The target is a prebacteriocin from Loigolactobacillus rennini, and the binder is a nanobody (VHH).

Target sequence: MAVMAKQAKAEQLMAQLSAAYSDSVVKRLPILRDYLLKAASGLNRSGDAALVASKLYQKLALYQSVHKQAMPPAIALLQQQLKKQALKYDATAIIATLFPFWL

Starting nanobody sequence: EVQLVESGGGLVQAGGSLRLSCAASGSIARSLLMRWYRQAPGKQRELVASILVNGTTDYVDSVKGRFTISRDNAENTLYLQMNSLKPEDTAVYYCWDLLLSLSGDTYWGQGTQVTVSS

A model of the two together, with the target as the first chain:
């Protein structure tokens, strides 16, 4: 049960990384390509999608802060996907906090 | 449609070596991730080795130091060098490609039989 769900999340994240890696703009950005390859390597070895997503999200945030430029659309999409993957362990608590309080 | 064709299997004595090959038919972009799997009779298919497009590899513990996965991105070919073979390595070996798995139709090829006699 938990092993099957972990494998499905890892397969989903790997597909998201592959889509970003294949983007024509991203192919010309060696630092971002390296981040994607390292994330894929860690995911392939551990299968821990939430941890890999959290670490890659942090690296992309740092990259964005240092380079002071708009992220390619493919990376902006990936950032949203990573946030969802990183939050899945606490999704119920986060949703309850955001919706009742915020609305 | 791209298909994967495995070859290089055979019958070998324990301690021997075999080199498996996997060719992709058709024109495909270089896949981010490729793997070898194996399936022994009565068992589930299991991961053996994986390799990223940049050459980074990983192996299941039972084959570390004995098997070497490699890929030739110019030839779209995946290899598995198997040394110090044991009877426990007897299985049908399959290659796997991430891009094919993402197309929605994951086809396992016929595989290539590896038989290791004691």
């Amino acid at each position: 049960m938990a092993v099957m769900a972990k494998q499905a999340k890892a397969e989903q994240l790997m597909a998201q990384l592959s889509a970003a890696y294949s983007d024509s703009v991203v192919k010309r950005l060696p630092i971002l390509r390296d981040y994607l390859l390292k994330a894929a390597s860690g995911l392939n070895r551990s299968g821990d999608a939430a941890l890999v997503a959290s670490k890659l999200y942090q690296k992309l945030a740092l990259y964005q802060s240092v380079h002071k430029q708009a992220m390619p659309p493919a990376i902006a999409l990936l950032q949203q996907q990573l946030k969802k993957q990183a939050l899945k362990y606490d999704a119920t608590a986060i949703i309850a906090t955001l919706f009742p309080f915020w609305l | 449609e791209v298909q994967l064709v495995e070859s290089g299997g055979g019958l070998v004595q324990a301690g021997g070596s075999l080199r498996l090959s996997c060719a992709a038919s058709g024109s495909i972009a270089r896949s981010l991730l490729m793997r070898w799997y194996r399936q022994a009779p009565g068992k589930q298919r299991e991961l053996v080795a994986s390799i990223l497009v940049n050459g980074t590899t990983d192996y299941v513990d039972s084959v570390k130091g004995r098997f070497t996965i490699s890929r030739d991105n110019a030839e779209n070919t995946l290899y598995l060098q198997m040394n110090s073979l044991k009877p426990e390595d007897t299985a049908v070996y399959y290659c796997w490609d991430l891009l094919l798995s993402l197309s929605g139709d994951t086809y396992w090829g016929q595989g290539t039989q590896v038989t290791v006699s004691s």

The site is a helical surface on the target, where nonpolar M14, A15, L17, A19, L37 and A40 lie among aromatic Y21, polar S18, S22, S41 and N44, and positively charged K27 and R45. Numbering runs sequentially along each chain and follows no antibody scheme.

Every structure and every effect on binding described here comes from computation, not from experiment. Each variant is built on the current lead, initially the starting nanobody, and compared with it. All replacements are in the binder.

Do S50Q and T57Y, both in CDR2, hurt binding?

Prediction: Yes, badly. In the lead, binder S50 hydrogen-bonds to target N44, while T57 only grazes target R45. The variant has no reliable modelled pose, so its new contacts are unknown. Glutamine may be too long to reproduce serine's bond, and tyrosine adds considerable bulk, but their effects cannot be separated. Neither is kept.

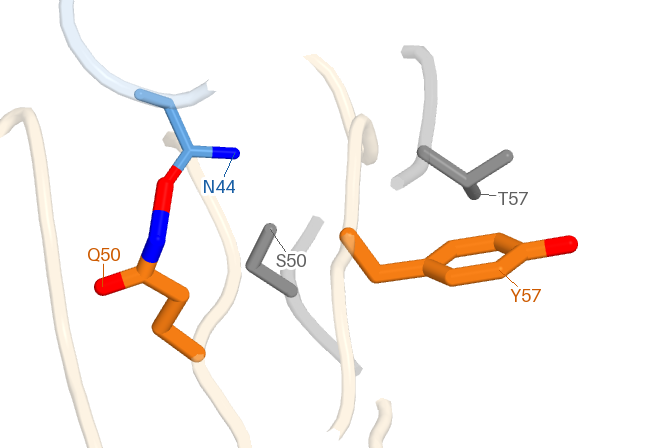
S50Q and T57Y are shown with target N44, with old side chains in gray, new ones in orange and target residues in blue. Here and below, any dashes link polar atoms that lie close in one sampled model; the text goes by what most predictions agree on, which may be fewer bonds.

Up, down or flat: where does binding go after L52F in CDR2 and S101G in CDR3?

Prediction: Far down. Binder L52 rests against target S41, whereas S101 has no steady partner. The variant cannot be placed on the target with confidence. A rigid ring might crowd the helix, and glycine might loosen CDR3, but this pair does not tell us which matters. The lead stands.

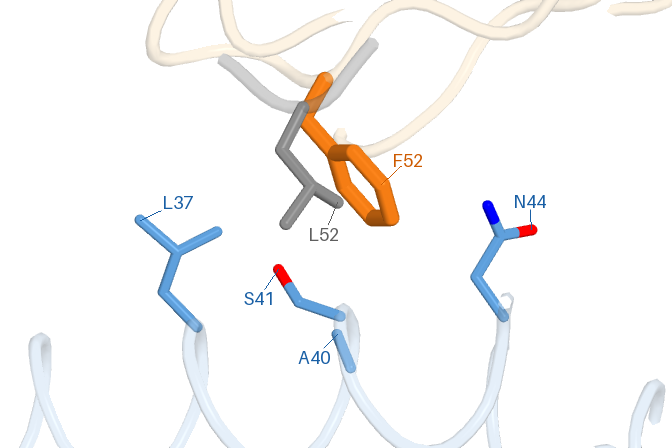
L52F is shown with target L37, A40, S41 and N44.

In which direction does L102S, in CDR3, shift affinity for the target?

Prediction: Downward; affinity likely drops. Binder L102 lies against the methyl group of target A15. Serine is shorter and polar, so it plausibly gives up that hydrophobic contact, although there is no trustworthy pose to confirm this. Leucine stays.

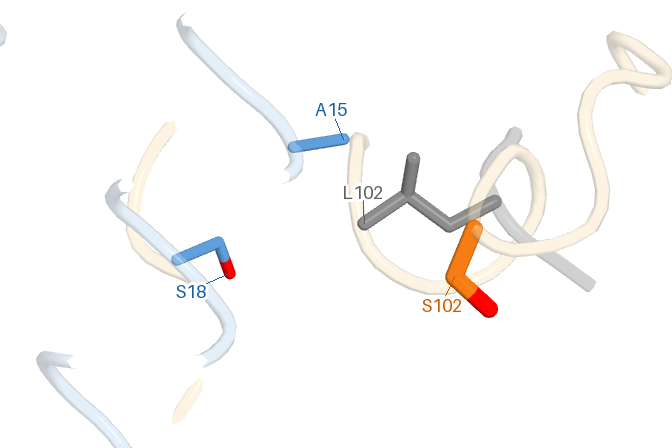
L102S is shown with target A15 and S18.

After L32V in CDR1 and D58T in CDR2, how well does the nanobody bind?

Prediction: Probably much less well than before. Binder L32 nestles against target S18 and Y21, and D58 lies along target R45, forming a salt bridge. Valine shortens the first side chain, and threonine removes the charge of the second. Either could contribute, and the variant's pose is too uncertain to help decide. Both are dropped.

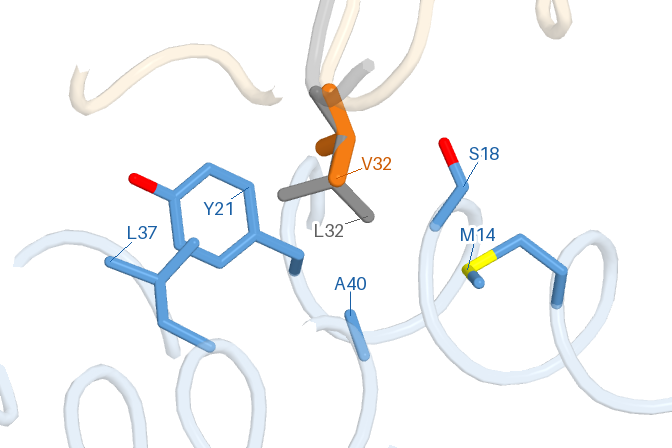
L32V is shown with target M14, S18, Y21, L37 and A40.

With S101G alone, does the nanobody bind more or less avidly?

Prediction: Less avidly, it seems. Binder S101 has no lasting contact to lose, and the glycine variant yields no dependable pose, so contacts do not explain the decline. Extra flexibility in CDR3 is one possible cost. The lead is unchanged.

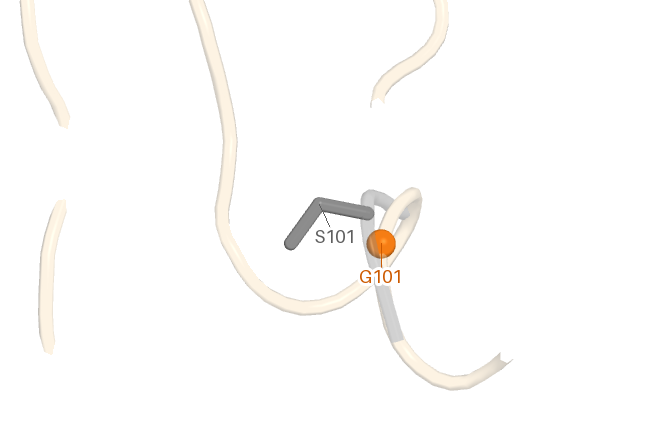
S101G is shown with the variant laid onto the earlier design's pose, with no target residue close enough to draw.

True or false: relative to the current lead, would S50Q with L52R favor binding?

Prediction: False; the pair would strongly disfavor it. The lead uses binder S50 to bond with target N44 and L52 to cover target S41. Both new side chains are longer, and arginine brings a positive charge toward a helix already carrying target R45. Crowding or repulsion is conceivable, but no convincing pose emerges. Neither replacement is retained.

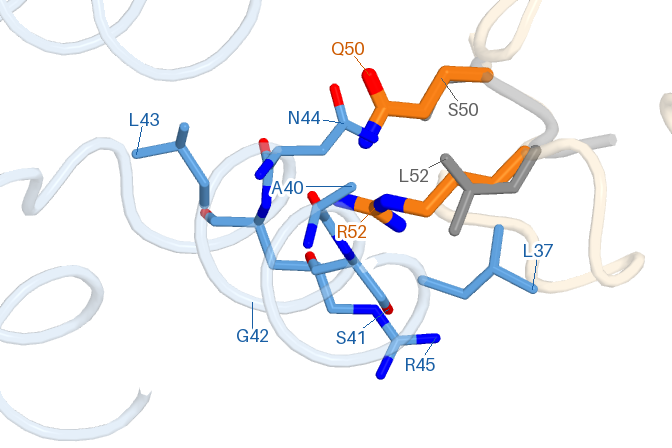
L52R and S50Q are shown with target L37, A40, S41, N44 and R45, with the variant laid onto the earlier design's pose.

Does L52F by itself hurt binding?

Prediction: Yes, severely. Binder L52 sits against target S41, and exchanging it for phenylalanine is enough to leave the pose unresolved. Both side chains are hydrophobic, so the likely problem is shape: a broad, flat ring may not fit where branched leucine does. The lead keeps L52.

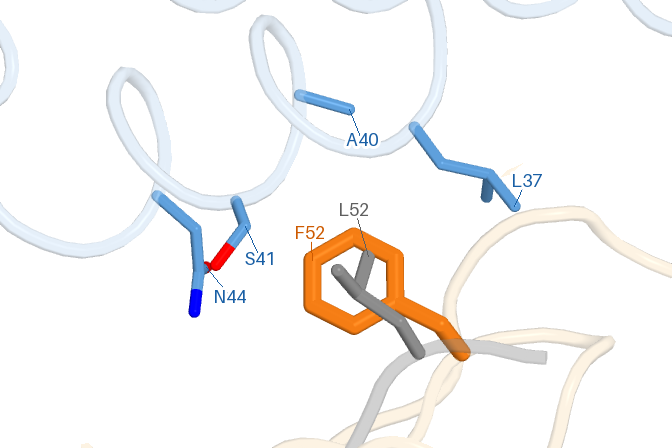
L52F is shown with target L37, A40, S41 and N44.

Is binding up, down or flat after N54V in CDR2 and L102F in CDR3?

Prediction: Sharply down. Binder N54 touches target L37, and L102 touches target A15. Nonpolar replacements might seem suited to these nonpolar partners, yet the variant has no credible pose. Valine's branching could disturb CDR2, or phenylalanine could be too bulky; the individual effects are unknown. Both are discarded.

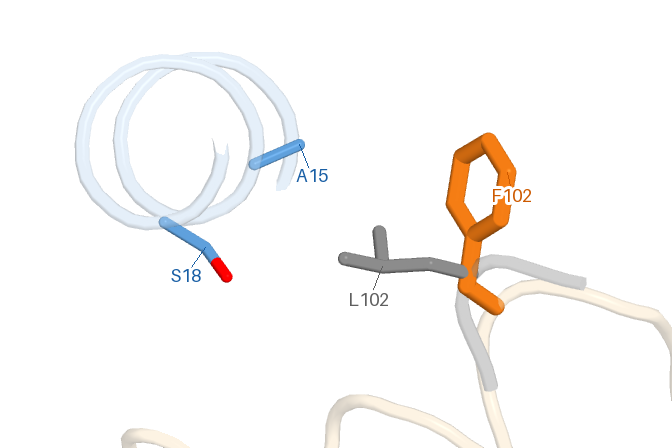
L102F is shown with target A15 and S18, with the variant laid onto the earlier design's pose.

Which way do L33F in CDR1 and L98I in CDR3 move affinity?

Prediction: Downward; affinity likely falls. Binder L33 and L98 both press on target M14, and L33 also reaches target N44. The replacements preserve hydrophobicity but alter shape, one adding a ring and the other moving a branch toward the backbone. The fit around the methionine may suffer, though the pose is uncertain and neither change is isolated. Both leucines remain.

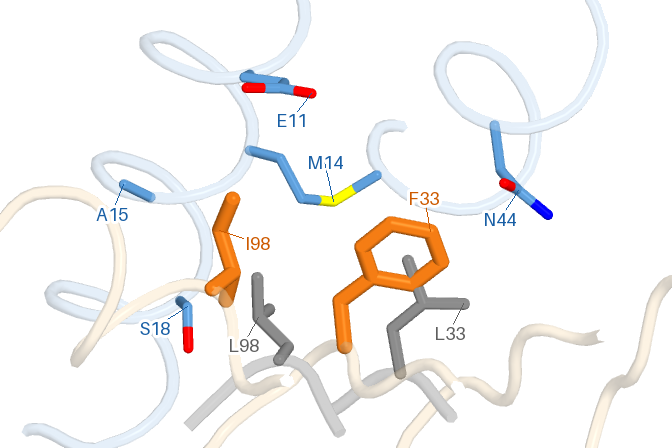
L98I and L33F are shown with target E11, M14, A15, S18 and N44.

How well does the nanobody bind after L32F, in CDR1?

Prediction: Probably much better than before. Leucine at binder position 32 reaches target S18 and Y21. Phenylalanine keeps those partners and adds target M14, L17 and A40, suggesting that its ring fills a largely hydrophobic hollow that leucine leaves partly empty.

Other contacts adjust too. Binder L52 gains target A40, and binder L98 gains target A15 and S18. Binder L102 leaves target A15, and the salt bridge from binder D58 to target R45 disappears from this model. The L32F variant becomes the current lead.

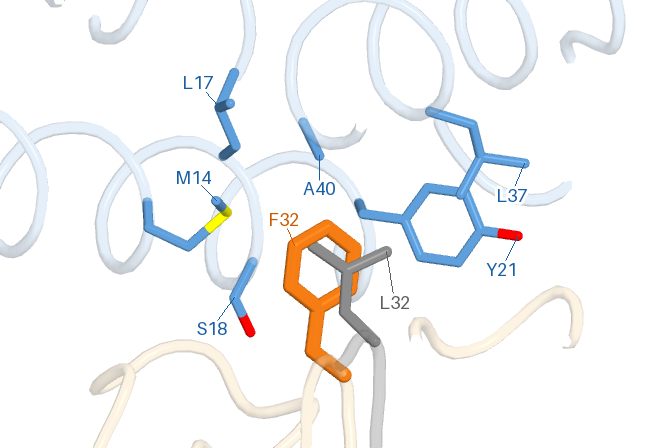
L32F is shown with target M14, L17, S18, Y21, L37 and A40.

After L52G in CDR2 and L100F in CDR3, does the nanobody bind more or less avidly?

Prediction: Far less avidly, it seems. In the current lead, binder L52 covers target A40 and S41, while L100 lies against target Y21 and S22. Glycine removes the first side chain altogether, and phenylalanine enlarges the second. A gap, a clash or both could follow, but the variant cannot be reliably positioned. Neither is carried forward.

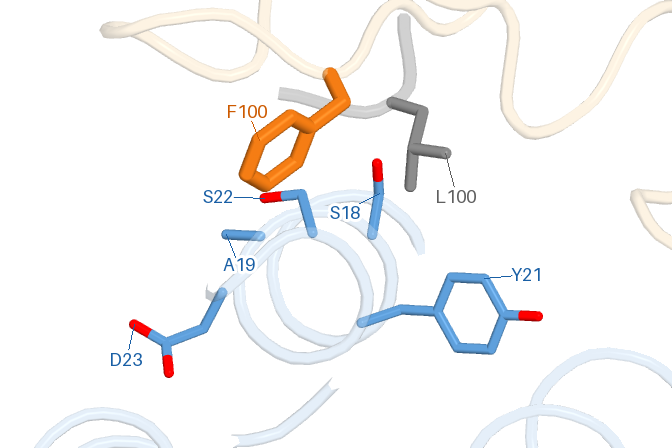
L100F is shown with target S18, A19, Y21, S22 and D23, with the variant laid onto the earlier design's pose.

True or false: would N54D in CDR2 with S101G in CDR3 favor binding over the current lead?

Prediction: True. Binder D54 touches target L37 just as asparagine does. The visible changes are in CDR3: the backbone hydrogen bond from binder S101 to target S22 gives way to bonds from the G101 backbone to target S18 and to the backbone of target A19. Binder L102 settles on target A19, while binder L98 loses target S18.

Glycine may let the loop lie closer to the helix. However, S101G alone lowers predicted binding in the starting nanobody, so any benefit seems to depend on F32, D54 or both, and credit belongs to the pair. Both replacements join L32F in the new lead.

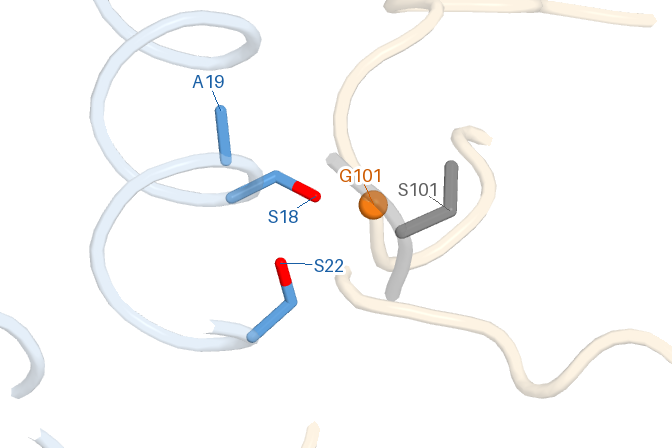
S101G is shown with target S18, A19 and S22.

Does G101Y hurt binding?

Prediction: Yes, greatly. Binder Y101 packs against and hydrogen-bonds to target E11, but glycine's backbone bonds to target S18 and A19 are gone. Although binder L102 regains target A15, binder L99 loses its backbone bond to target S18, L100 leaves target Y21, and L33 leaves target N44. The large ring appears to displace the loop, costing more than its new contacts repay. Glycine stays.

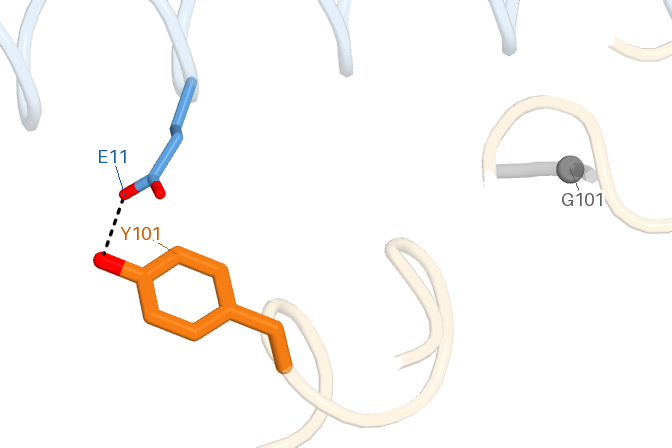
G101Y is shown with target E11, with the old binder laid onto the new pose.

Up, down or flat: what happens to binding with G101N?

Prediction: Down. Binder N101 only brushes target S18, A19 and S22, without the backbone bonds that glycine makes. Binder L98 recovers target S18, but L102 comes away from target A19. Even a modest polar side chain seems to prevent the loop's close approach. The lead holds.

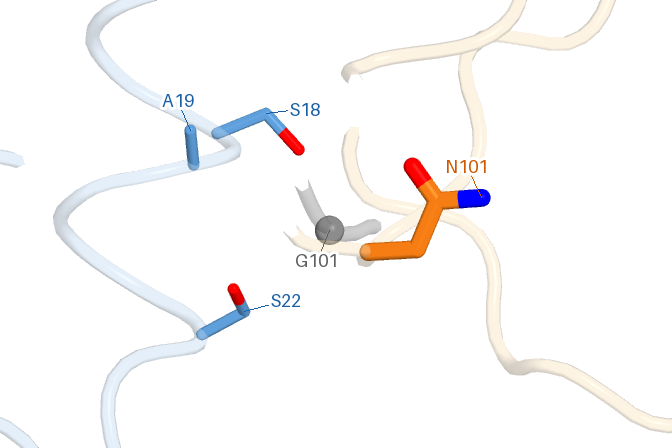
G101N is shown with target S18, A19 and S22.

In which direction do D54A and G101A shift affinity?

Prediction: Steeply downward. Binder A54 still touches target L37, but A101 has no stable contact in place of glycine's bonds to target S18 and A19. Binder L99 also loses its backbone bond to target S18, and L100 loses target Y21 and S22. This suggests that even a methyl group unsettles CDR3, although removing the charge at position 54 may contribute. Neither is adopted.

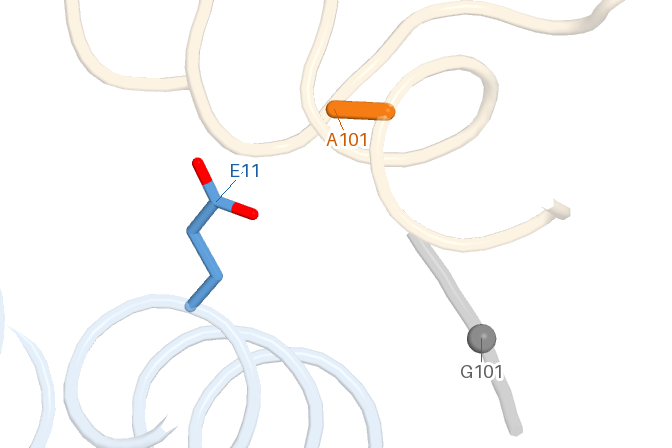
G101A is shown with target E11, with the old binder laid onto the new pose.

After L33A in CDR1 and S50R in CDR2, how well does the nanobody bind?

Prediction: Probably far less well. Binder L33 bridges target M14 and N44, and S50 hydrogen-bonds to the same asparagine. Alanine strips away most of a hydrophobic side chain, while arginine adds length and positive charge near target R45. Either could be costly, and no firm pose is available. The lead is retained.

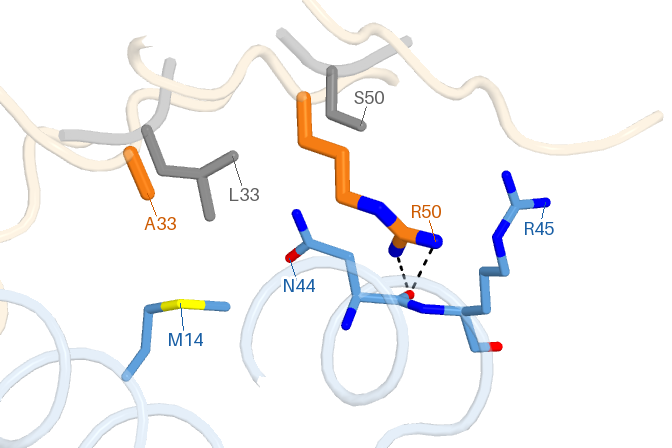
S50R and L33A are shown with target M14, N44 and R45.

Does L100T, in CDR3, make the nanobody bind more or less avidly?

Prediction: Much less avidly, it seems. Binder L100 rests on target Y21 and S22, whereas the shorter, more polar threonine merely skims these and target S18. Binder G101 loses its backbone bond to target A19, and L102 loses that partner too. Leucine therefore appears to brace the neighboring stretch of loop. It stays in the lead.

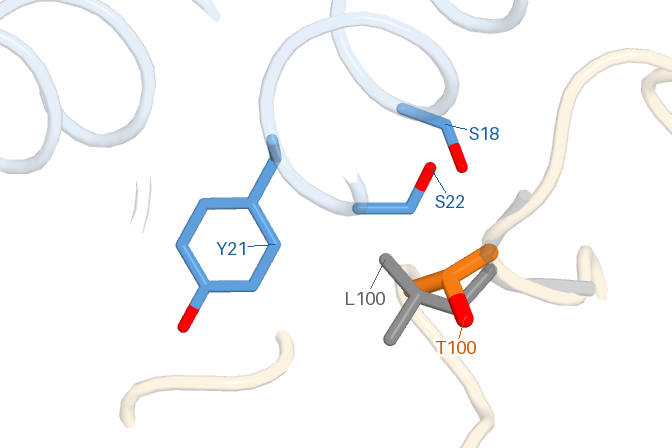
L100T is shown with target S18, Y21 and S22.

True or false: relative to the current lead, would S50H favor binding?

Prediction: False; it would strongly disfavor binding. Binder H50 lies against target N44 but lacks serine's hydrogen bond to it. Over in CDR3, binder G101 and L102 lose their hold on target A19. The bulkier ring may nudge the whole binder out of position, consistent with the poor predictions for variants carrying glutamine or arginine here. Serine remains.

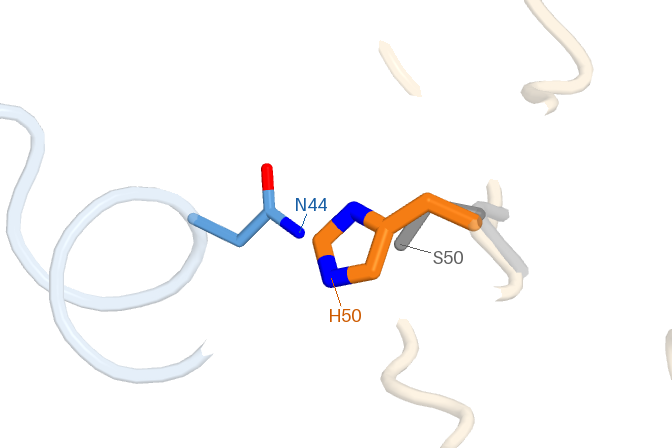
S50H is shown with target N44.

The best design overall carries L32F, N54D and S101G. Its predicted binding is far better than that of the starting nanobody, and its interface is modelled with confidence.

Final sequence: EVQLVESGGGLVQAGGSLRLSCAASGSIARSFLMRWYRQAPGKQRELVASILVDGTTDYVDSVKGRFTISRDNAENTLYLQMNSLKPEDTAVYYCWDLLLGLSGDTYWGQGTQVTVSS

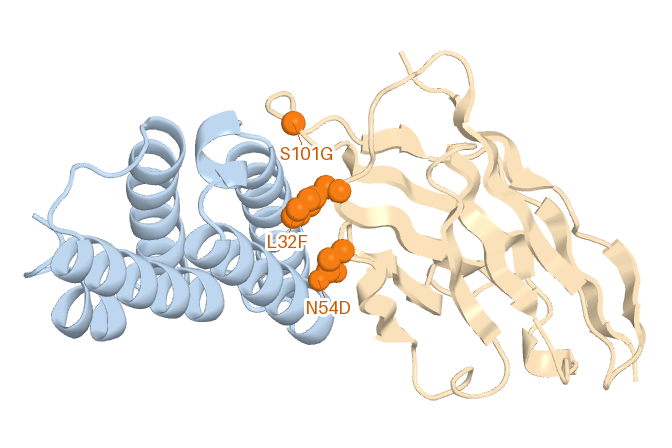
The whole final complex is shown with the target in pale blue, the binder in pale orange and the side chains that differ from the start as orange spheres.

For this target, the predictions favor an aromatic anchor at binder position 32, where phenylalanine meets target M14, L17, S18, Y21 and A40. Around it they favor leucines: binder L33 and L98 on target M14, L52 on target A40 and S41, L100 on target Y21 and S22, and L102 on target A19. Binder V53 adds to the cover on target Y21. The evidence is most direct at positions 52, 100 and 102, each tested by a single replacement.

With F32 and D54 present, the predictions favor glycine at binder position 101, where its backbone and that of L99 bond to the target helix at S18, with G101 also reaching target A19. They also favor small, polar serine at binder position 50, which joins binder R35 in hydrogen bonding to target N44.

The charged positions are less settled. Binder D54 touches target L37 but is never tested alone. The salt bridge between binder D58 and target R45 is present in the final model, though not in every lead. Binder R30 sits near like-charged target K27, an untested possible liability.

The predictions argue against bulk at binder positions 50 and 101, an aromatic ring at 52, and short polar side chains at 100 and 102. They favor added size where the target seems to have room for it, at position 32, and close-fitting side chains elsewhere.